Antibody substitutions against a gammaproteobacterial DNA-binding protein

How does an antibody cover a surface where aromatic and aliphatic side chains lie among hydroxyl groups, histidines and charges? Burying nonpolar atoms is favorable, but each polar group stripped of water needs a new partner. That is the problem posed by the helices and loops of this site on a DNA-binding protein from Gammaproteobacteria.

The target sequence: MNRTLLTASELANRIHFSSTYINHALKDTIFLQGQHYIRPFGGRKIFYIWEEIEKEMFKTTVRPMMAIPMAKGGICRG

The starting antibody Fv: VH: QVQLVQSGAEVKKPGSSVKVSCKASGGSFSNSPFHWVRQAPGQGLEWIGRIYLLFGKLNYNQKFKGRATITADKSTSTAYMELSSLRSEDTAVYYCARQHPSPPLEGIYWGQGTLVTVSS VL: QIQLTQSPSSLSASVGDRVTITCSASSSVGSMYWYQQKPGKAPKAWIYYASTLQSGVPSRFSGSGSGTDYTLTISSLQPEDFATYYCQQSSGGEDTFGGGTKVEIK

This is the structural model for those sequences.
Amino acid sequence: MNRTLLTASELANRIHFSSTYINHALKDTIFLQGQHYIRPFGGRKIFYIWEEIEKEMFKTTVRPMMAIPMAKGGICRG
Amino acid sequence: QVQLVQSGAEVKKPGSSVKVSCKASGGSFSNSPFHWVRQAPGQGLEWIGRIYLLFGKLNYNQKFKGRATITADKSTSTAYMELSSLRSEDTAVYYCARQHPSPPLEGIYWGQGTLVTVSS
Amino acid sequence: QIQLTQSPSSLSASVGDRVTITCSASSSVGSMYWYQQKPGKAPKAWIYYASTLQSGVPSRFSGSGSGTDYTLTISSLQPEDFATYYCQQSSGGEDTFGGGTKVEIK
């Protein structure tokens, strides 16, 4: 089972969103607790699950414009 | 520089539909969620809905569900809001707004507004 | 739907006054946004993520709060600050706006 756990800063580097946008605009709207992120040990620390974030970004793969997986910190383009 | 330019004012009859456009420039179009907001004369701001282009997700104010349709066209960098079954109470200025998710353009940007007047 | 109650609905103040506007949510929200609007104009983004100033907003403005209670503060009111200020929450479901606070010249 492949699970890559990322901090908000590490996720920000992969998808080119600010960590504040991720935590304030995407968390609990697009990224849901238990599915896309966890709070290990019931603490305040949040880890995003990369494999689930990636699935969410490709939900619209049948659309003409698609996100392309990034090798390092870039935003996909069509 | 992020800019949002909306289509011009419209006068509509009750029962008809209106489609307002919002052309975006600056930043990545697909990475920005777009919101639609209206303001009736002398009233406060009322949220209609938003589209998350990157995630293919739409959210609507329940008040407008069934009447409002939000779409986008990446090829023209244009977001749209269509409101059907118009009534006089729908007379308002309609705004688009865009949240840019990353530096250096991070922030929220508004269009100039589109007056829609519904009268018989 | 999360209700936002702004207080006061209006106020009169003099240039140089410290002004505080509050926005209370009916349940906890993840973030709060503030907009300035002058008559006949589109709203302008003022504060996002509760405390981050939009580019070009003067440093006399500040935002604070978390959970249900948020404030916008003007440390020394200037003539160009007379406007209506709206709070807005953006959570997982529906966004809502506060009713607005009109700041008028005394």
């Amino acid at each position: 089972m492949n699970r890559t756990l990322l901090t908000a800063s590490e996720l920000a580097n992969r998808i080119h969103f600010s960590s504040t946008y991720i935590n304030h605009a995407l968390k609990d709207t697009i990224f849901l607790q238990g599915q896309h992120y966890i709070r290990p040990f019931g603490g305040r620390k949040i880890f995003y699950i990369w494999e689930e974030i990636e699935k969410e970004m490709f939900k619209t793969t049948v659309r003409p414009m698609m996100a392309i997986p990034m090798a390092k910190g870039g935003i996909c383009r069509g | 520089q992020v800019q949002l330019v909306q289509s011009g004012a419209e006068v509509k009859k009750p029962g008809s539909s209106v489609k307002v456009s919002c052309k975006a420039s600056g930043g990545s179009f697909s990475n920005s969620p777009f919101h639609w907001v209206r303001q009736a004369p002398g009233q406060g701001l009322e949220w209609i809905g938003r589209i998350y282009l990157l995630f293919g997700k739409l959210n609507y104010n329940q008040k407008f569900k069934g009447r409002a349709t939000i779409t986008a066209d990446k090829s023209t960098s244009t977001a749209y809001m269509e409101l059907s079954s118009l009534r006089s109470e729908d007379t308002a200025v309609y705004y688009c707004a865009r949240q840019h998710p990353s530096p250096p353009l991070e922030g929220i940007y508004w269009g100039q507004g589109t007056l829609v007047t519904v009268s018989s | 739907q999360i209700q936002l109650t702004q207080s006061p609905s209006s106020l009169s103040a003099s240039v140089g006054d410290r002004v505080t506007i509050t926005c209370s949510a009916s349940s906890s929200v993840g973030s709060m946004y503030w907009y300035q609007q002058k008559p006949g104009k589109a709203p302008k983004a003022w504060i996002y993520y509760a405390s981050t100033l939009q580019s070009g907003v003067p440093s006399r403005f500040s935002g604070s709060g978390s959970g249900t209670d948020y404030t916008l503060t003007i440390s020394s009111l200037q003539p160009e600050d007379f406007a209506t200020y709206y709070c807005q929450q953006s959570s997982g479901g529906e966004d809502t706006f506060g009713g607005g606070t009109k700041v008028e010249i005394k």

All structures and binding outcomes here come from computation, not experiment. Antibody residues carry H: or L: for the heavy or light chain, target residues have no prefix, and numbering is sequential along each chain. Each candidate is made from the baseline, the best design so far, and compared with it.

1. Q: What does H:N31V do in the first heavy-chain loop? A: Predicted affinity is essentially unchanged, and the starting design remains the baseline. The pose shifts, but valine rests against target Phe17 just as asparagine does. This contact seems to accept either a small polar or a small nonpolar side chain.

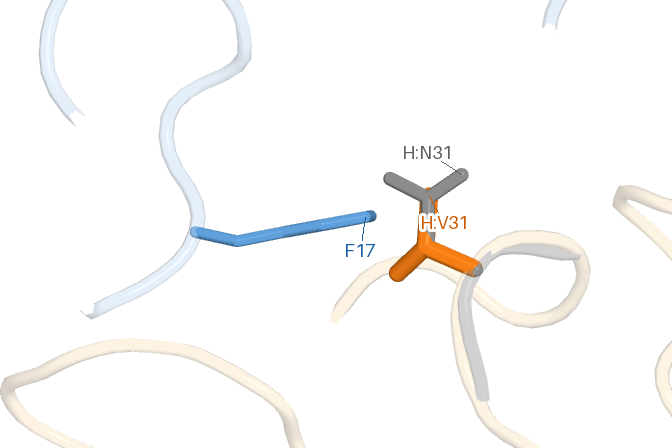
H:N31V beside target Phe17, with the old binder laid onto the new pose; close-ups show the old side chain gray, the new one orange and target residues blue. Here and below, any dashes link polar atoms that lie close in one sampled model; the text follows the consensus of the predictions, so the two can differ.

2. Q: How about H:K57I/L:G92R, in the second heavy-chain and third light-chain loops? A: The pair is predicted to bind far worse and is dropped. In the baseline, H:Lys57 hydrogen-bonds to the backbone of target Thr29 and leans on Ile30, while L:Gly92 grazes Asp28 and Thr29. Isoleucine cannot make that bond, and arginine may crowd the interface, but the candidate has no reliable pose and neither substitution can be blamed alone.

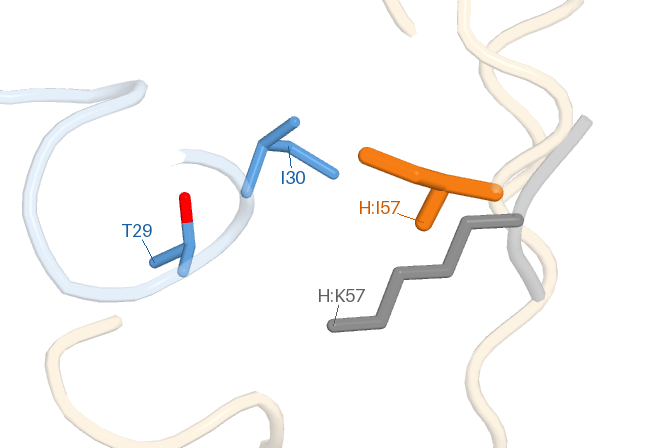
H:K57I laid onto the earlier pose, with target Thr29 and Ile30.

3. Q: What follows from H:Q99F/L:S31Y, which puts aromatic rings in the third heavy-chain and first light-chain loops? A: Predicted affinity falls sharply, so the baseline stands. H:Gln99 lies against target Tyr21, and L:Ser31 against His24. One or both rings may be too large for these places, though no trustworthy structure emerges to show it.

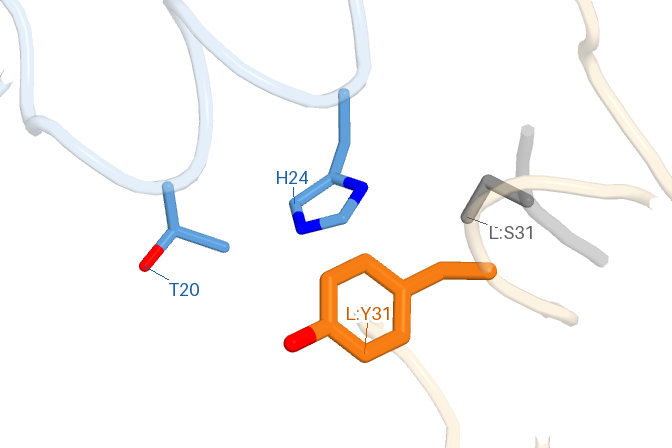
L:S31Y with target Thr20 and His24.

4. Q: How does H:K57V fare? A: It is predicted to bind better and becomes the baseline. Valine gives up the hydrogen bond to the target's Thr29 backbone but still touches Ile30, a natural partner for a compact nonpolar group. As the pose shifts, H:Tyr52 gains a hydrogen bond to Tyr21 and H:Phe55 reaches Phe17, while H:Pro101 loses a backbone hydrogen bond to Ser18. The benefit may owe as much to this resettling as to the valine contact.

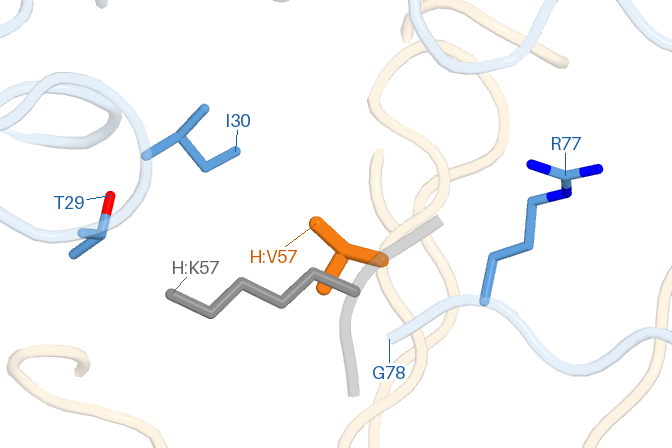
H:K57V with target Thr29, Ile30, Arg77 and Gly78.

5. Q: What happens with L:G30I, in the first light-chain loop? A: This candidate is a much poorer predicted binder and is set aside. L:Gly30 only brushes target His24, and with isoleucine the complex cannot be placed with confidence. Added bulk or lost backbone freedom could matter on this baseline, but the contacts do not settle it.

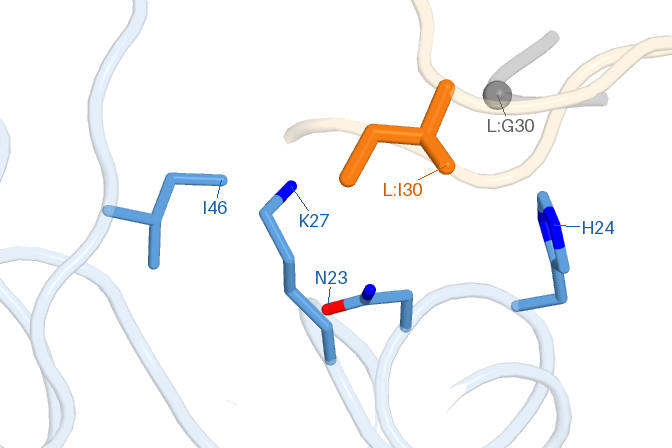
L:G30I with target Asn23, His24, Lys27 and Ile46.

6. Q: What if H:F55L exchanges a ring for an aliphatic side chain in the second heavy-chain loop? A: The candidate underperforms badly in silico, and phenylalanine stays. H:Phe55 nestles among target Phe17, Leu26, Ile30, Phe31, Glu56 and Met57, a largely nonpolar pocket. Leucine yields no dependable pose, suggesting that hydrophobicity alone is not enough here.

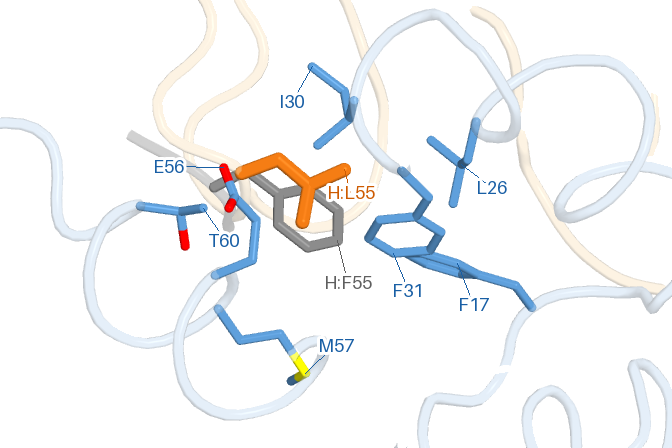
H:F55L amid target residues including Phe17, Leu26, Ile30, Phe31 and Met57.

7. Q: What is the effect of H:P104E, in the third heavy-chain loop? A: Predicted affinity falls steeply, and the baseline is unchanged. H:Pro104 has no stable contact with the target, and the glutamate candidate finds no convincing pose. No lost contact at this position explains the result, although replacing proline could alter the loop's shape.

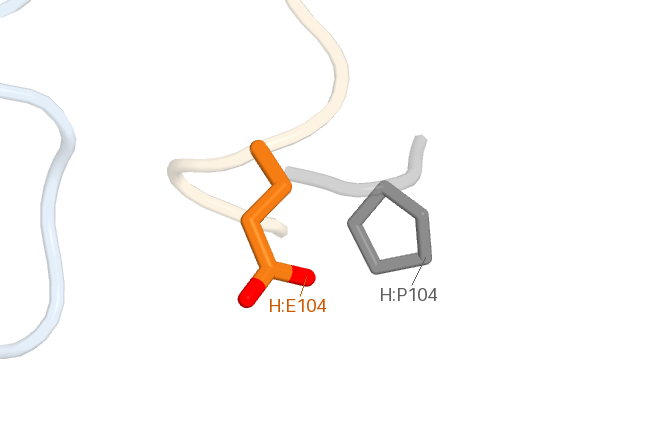
H:P104E laid onto the earlier pose, with no target residue near enough to draw.

8. Q: Where does H:V57D take the design? A: It is predicted to bind far worse, so valine is kept. H:Val57 sits against target Ile30, whereas the aspartate candidate has no reliable placement. A short carboxylate beside a hydrocarbon probably loses water without compensation; the original lysine, though also charged, has a long nonpolar stem to offer.

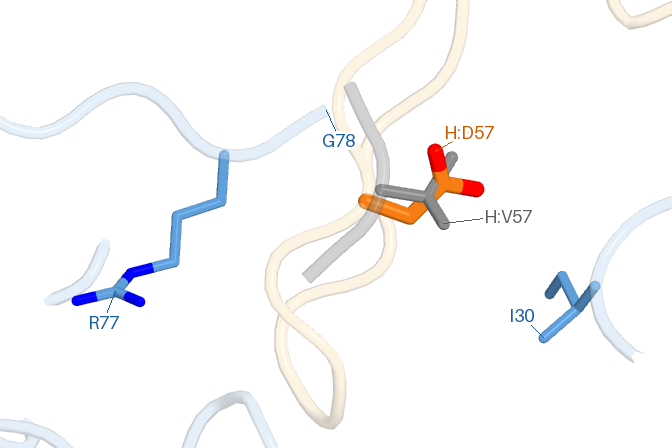
H:V57D laid onto the earlier pose, with target Ile30, Arg77 and Gly78.

9. Q: And what of H:F55I? A: Predicted affinity falls a long way, and the substitution is rejected. No credible pose remains to replace phenylalanine's contacts around target Leu26, Ile30 and Phe31. Since leucine and isoleucine fare alike despite their different branching, the pocket likely favors the size and flat face of the ring.

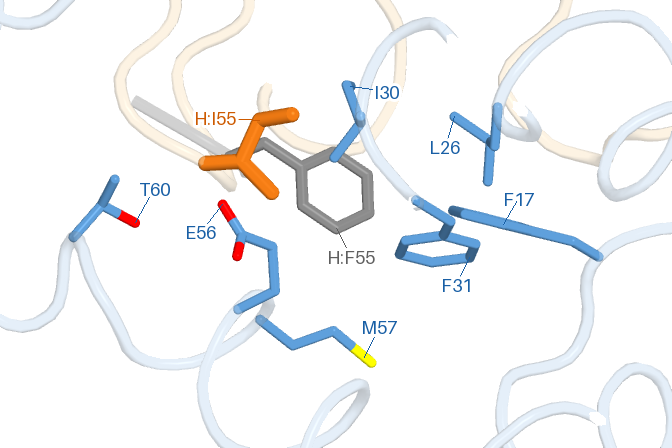
H:F55I laid onto the earlier pose, with target residues including Phe17, Leu26, Ile30 and Phe31.

10. Q: How does H:P101F/L:Y49H, in the third heavy-chain and second light-chain loops, compare? A: It is a poorer predicted binder and is not kept. In the baseline, H:Pro101 touches target Phe17 and Tyr21 and shares a backbone-to-backbone hydrogen bond with Ser18, while L:Tyr49 covers Thr20, Tyr21 and His24. The candidate sits differently, with H:Phe101 against Arg14 and Trp50 and L:His49 just reaching Arg14. These contacts seem a poor exchange, though either substitution could drive the move.

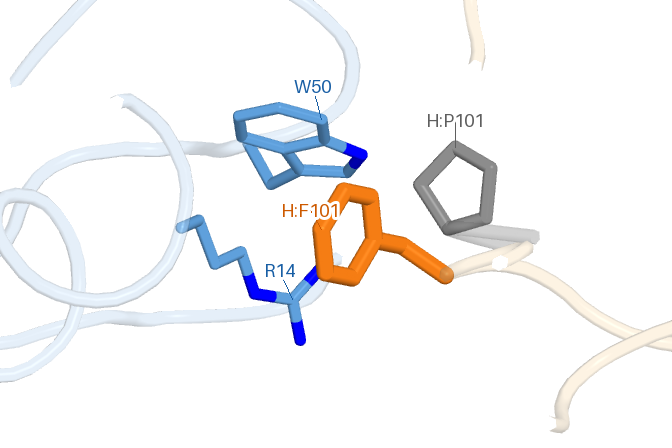
H:P101F with target Arg14 and Trp50, the old binder laid onto the new pose.

11. Q: What comes of H:Y52V/L:S31H, in the second heavy-chain and first light-chain loops? A: The pair underperforms heavily in silico and is discarded. H:Tyr52 hydrogen-bonds to target Tyr21 and presses on Ile30, and L:Ser31 meets His24. Valine lacks tyrosine's reach and hydroxyl, and histidine needs more room than serine. With the pose uncertain, their effects cannot be separated.

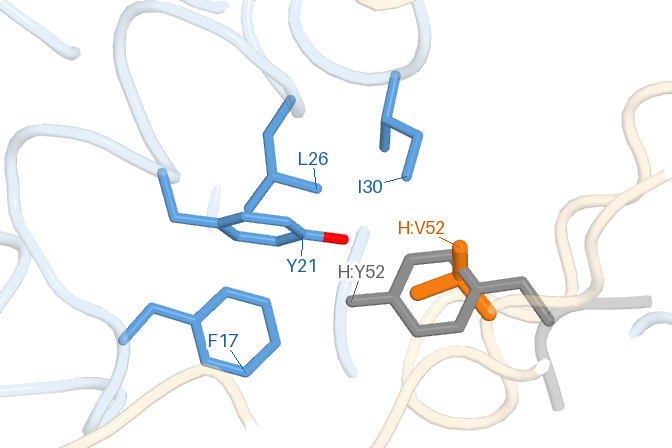
H:Y52V with target Phe17, Tyr21, Leu26 and Ile30.

12. Q: What does H:P101I do by itself? A: It is predicted to bind much worse, so proline remains. Proline lies against target Phe17 and Tyr21 with its backbone bonded to Ser18, while isoleucine gives no well-defined complex. The compact ring plausibly fits those aromatics and also holds the backbone in position.

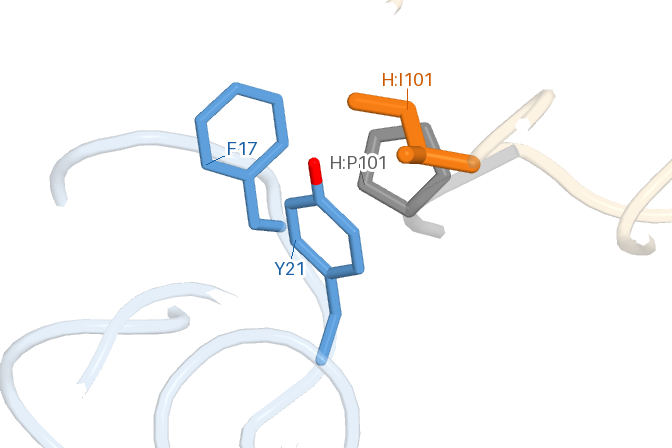
H:P101I with target Phe17 and Tyr21.

13. Q: What happens with H:H100E/L:G30I, in the third heavy-chain and first light-chain loops? A: Predicted affinity rises, and both substitutions join H:K57V in the baseline. Where glycine only skims target His24, L:Ile30 rests on Asp28, and in the shifted pose L:Ser31 hydrogen-bonds to the His24 backbone. Neither H:His100 nor H:Glu100 holds a steady target contact. Because L:G30I alone does so poorly in candidate 5, the glutamate appears to change how isoleucine is accommodated, by a route the contacts do not reveal. Its effect alone is untested.

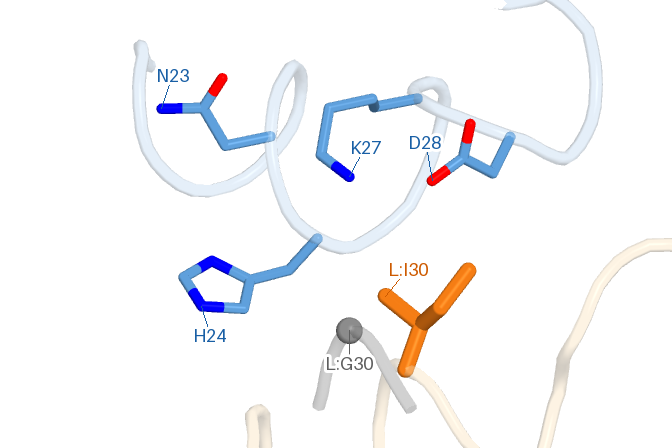
L:G30I with target Asn23, His24, Lys27 and Asp28.

14. Q: How does the design respond to H:L58I, in the second heavy-chain loop? A: It becomes a far poorer predicted binder, and leucine is retained. H:Leu58 grazes target Ile75; isoleucine touches Gly74, Ile75 and Cys76 just as lightly. The pose shifts, bringing L:Ile30 against His24 but breaking the hydrogen bond from H:Tyr52 to Tyr21. Branching closer to the backbone may disturb the loop.

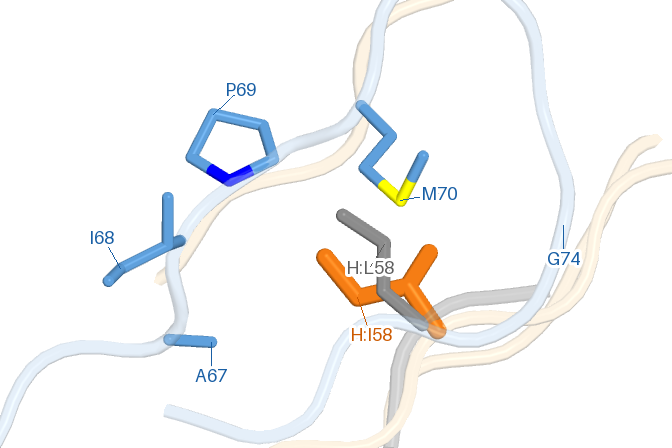
H:L58I with target Ala67, Ile68, Pro69, Met70 and Gly74, the old binder laid onto the new pose.

15. Q: What if H:E106M removes a charge from the third heavy-chain loop? A: Predicted affinity falls, and glutamate stays. H:Glu106 hydrogen-bonds to target Ser18, whereas methionine makes only glancing contact with it in a shifted pose. A thioether is a weak acceptor, so the serine probably loses a useful partner.

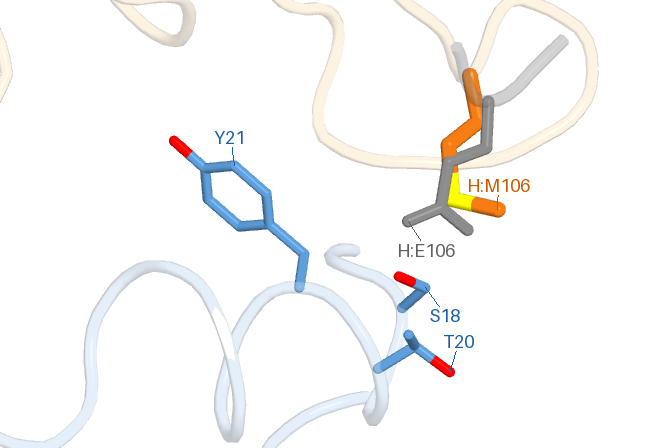
H:E106M with target Ser18, Thr20 and Tyr21.

16. Q: How does H:L58Y turn out? A: It is predicted to bind far worse and is not adopted. Leucine's faint contact with target Ile75 disappears, and tyrosine makes no lasting one. H:Pro33 gains contact with Tyr21, but H:Tyr52 trades its hydrogen bond to Tyr21 for bonds to Thr29 and the Ala25 backbone. As with isoleucine here, the cost seems indirect.

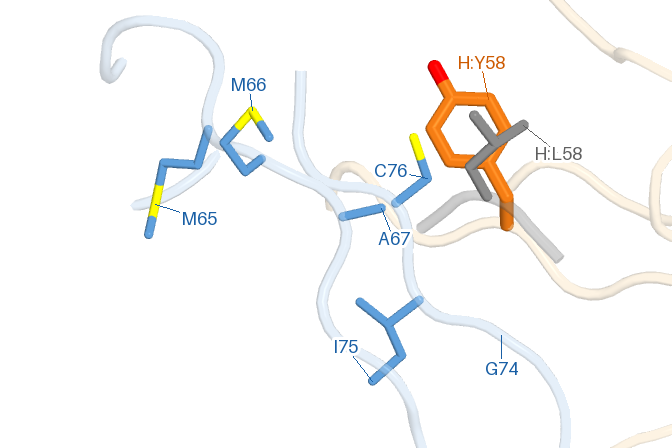
H:L58Y with target Met65, Met66, Ala67, Gly74, Ile75 and Cys76.

17. Q: What about H:N59S, one position along? A: It underperforms by a wide margin in silico, leaving the baseline as it is. Asparagine brushes target Gly73 and Gly74, while serine keeps no stable contact. The pose shifts, H:Pro33 meets Tyr21, and H:Tyr52 again swaps its bond to Tyr21 for one to the Ala25 backbone. This recurring loss suggests, without proving, that H:Leu58 and H:Asn59 help aim the tyrosine.

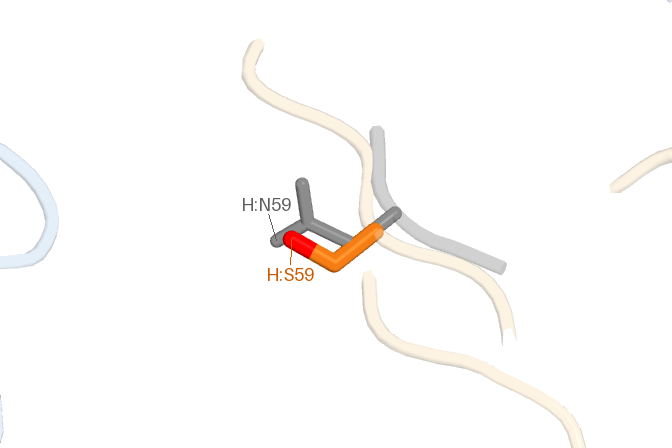
H:N59S, the old binder laid onto the new pose, with no target residue near enough to draw.

18. Q: What does H:P104E do on the present baseline? A: It outperforms the baseline in silico and is carried forward. Proline has no steady contact, but H:Glu104 lies against target His16 and hydrogen-bonds to it, a good match of carboxylate and imidazole. H:Pro103 gains contacts with His16 and Phe17, H:Glu106 bonds to the Tyr21 backbone, and H:Ser102 leaves Phe17. Candidate 7 differs only in lacking H:H100E/L:G30I, so that pair presumably positions the loop to use the glutamate.

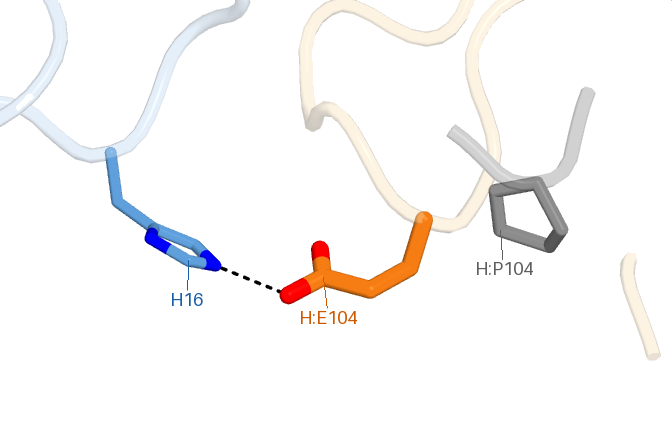
H:P104E with target His16.

The best design overall is candidate 18, which carries H:K57V/H:H100E/H:P104E/L:G30I. It is predicted to bind far better than the start, with a confidently modelled interface.

Its sequence: VH: QVQLVQSGAEVKKPGSSVKVSCKASGGSFSNSPFHWVRQAPGQGLEWIGRIYLLFGVLNYNQKFKGRATITADKSTSTAYMELSSLRSEDTAVYYCARQEPSPELEGIYWGQGTLVTVSS VL: QIQLTQSPSSLSASVGDRVTITCSASSSVISMYWYQQKPGKAPKAWIYYASTLQSGVPSRFSGSGSGTDYTLTISSLQPEDFATYYCQQSSGGEDTFGGGTKVEIK

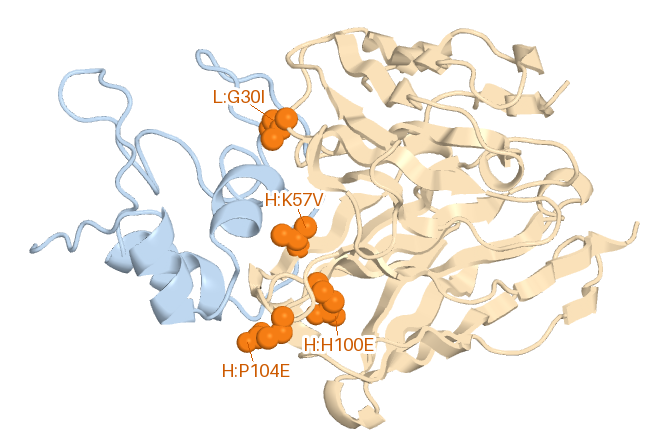
The whole final complex, with the target pale blue, the binder pale orange and side chains that differ from the start as orange spheres.

What, then, does this target want? The predictions favor an aromatic ring at H:55 for the pocket around target Leu26, Ile30, Phe31 and Met57, and proline at H:101 against Phe17 and Tyr21. The best design also surrounds Tyr21 with H:Tyr52, H:Gln99 and L:Tyr49, although these are varied only in pairs. Along the polar edge, the predictions favor carboxylates: H:Glu104 for His16, and H:Glu106 for Ser18, Thr20 and the Tyr21 backbone.

They also favor valine at H:57, leucine at H:58 and asparagine at H:59, though none is a main contact in the final model. L:Ile30, against target Asp28 and Thr29, is favored only alongside H:Glu100, and H:Glu104 only once that pair is present. The predictions argue against aliphatic replacements at H:55, aspartate at H:57, bulkier residues at H:101, methionine at H:106, and changes that draw H:Tyr52 away from target Tyr21.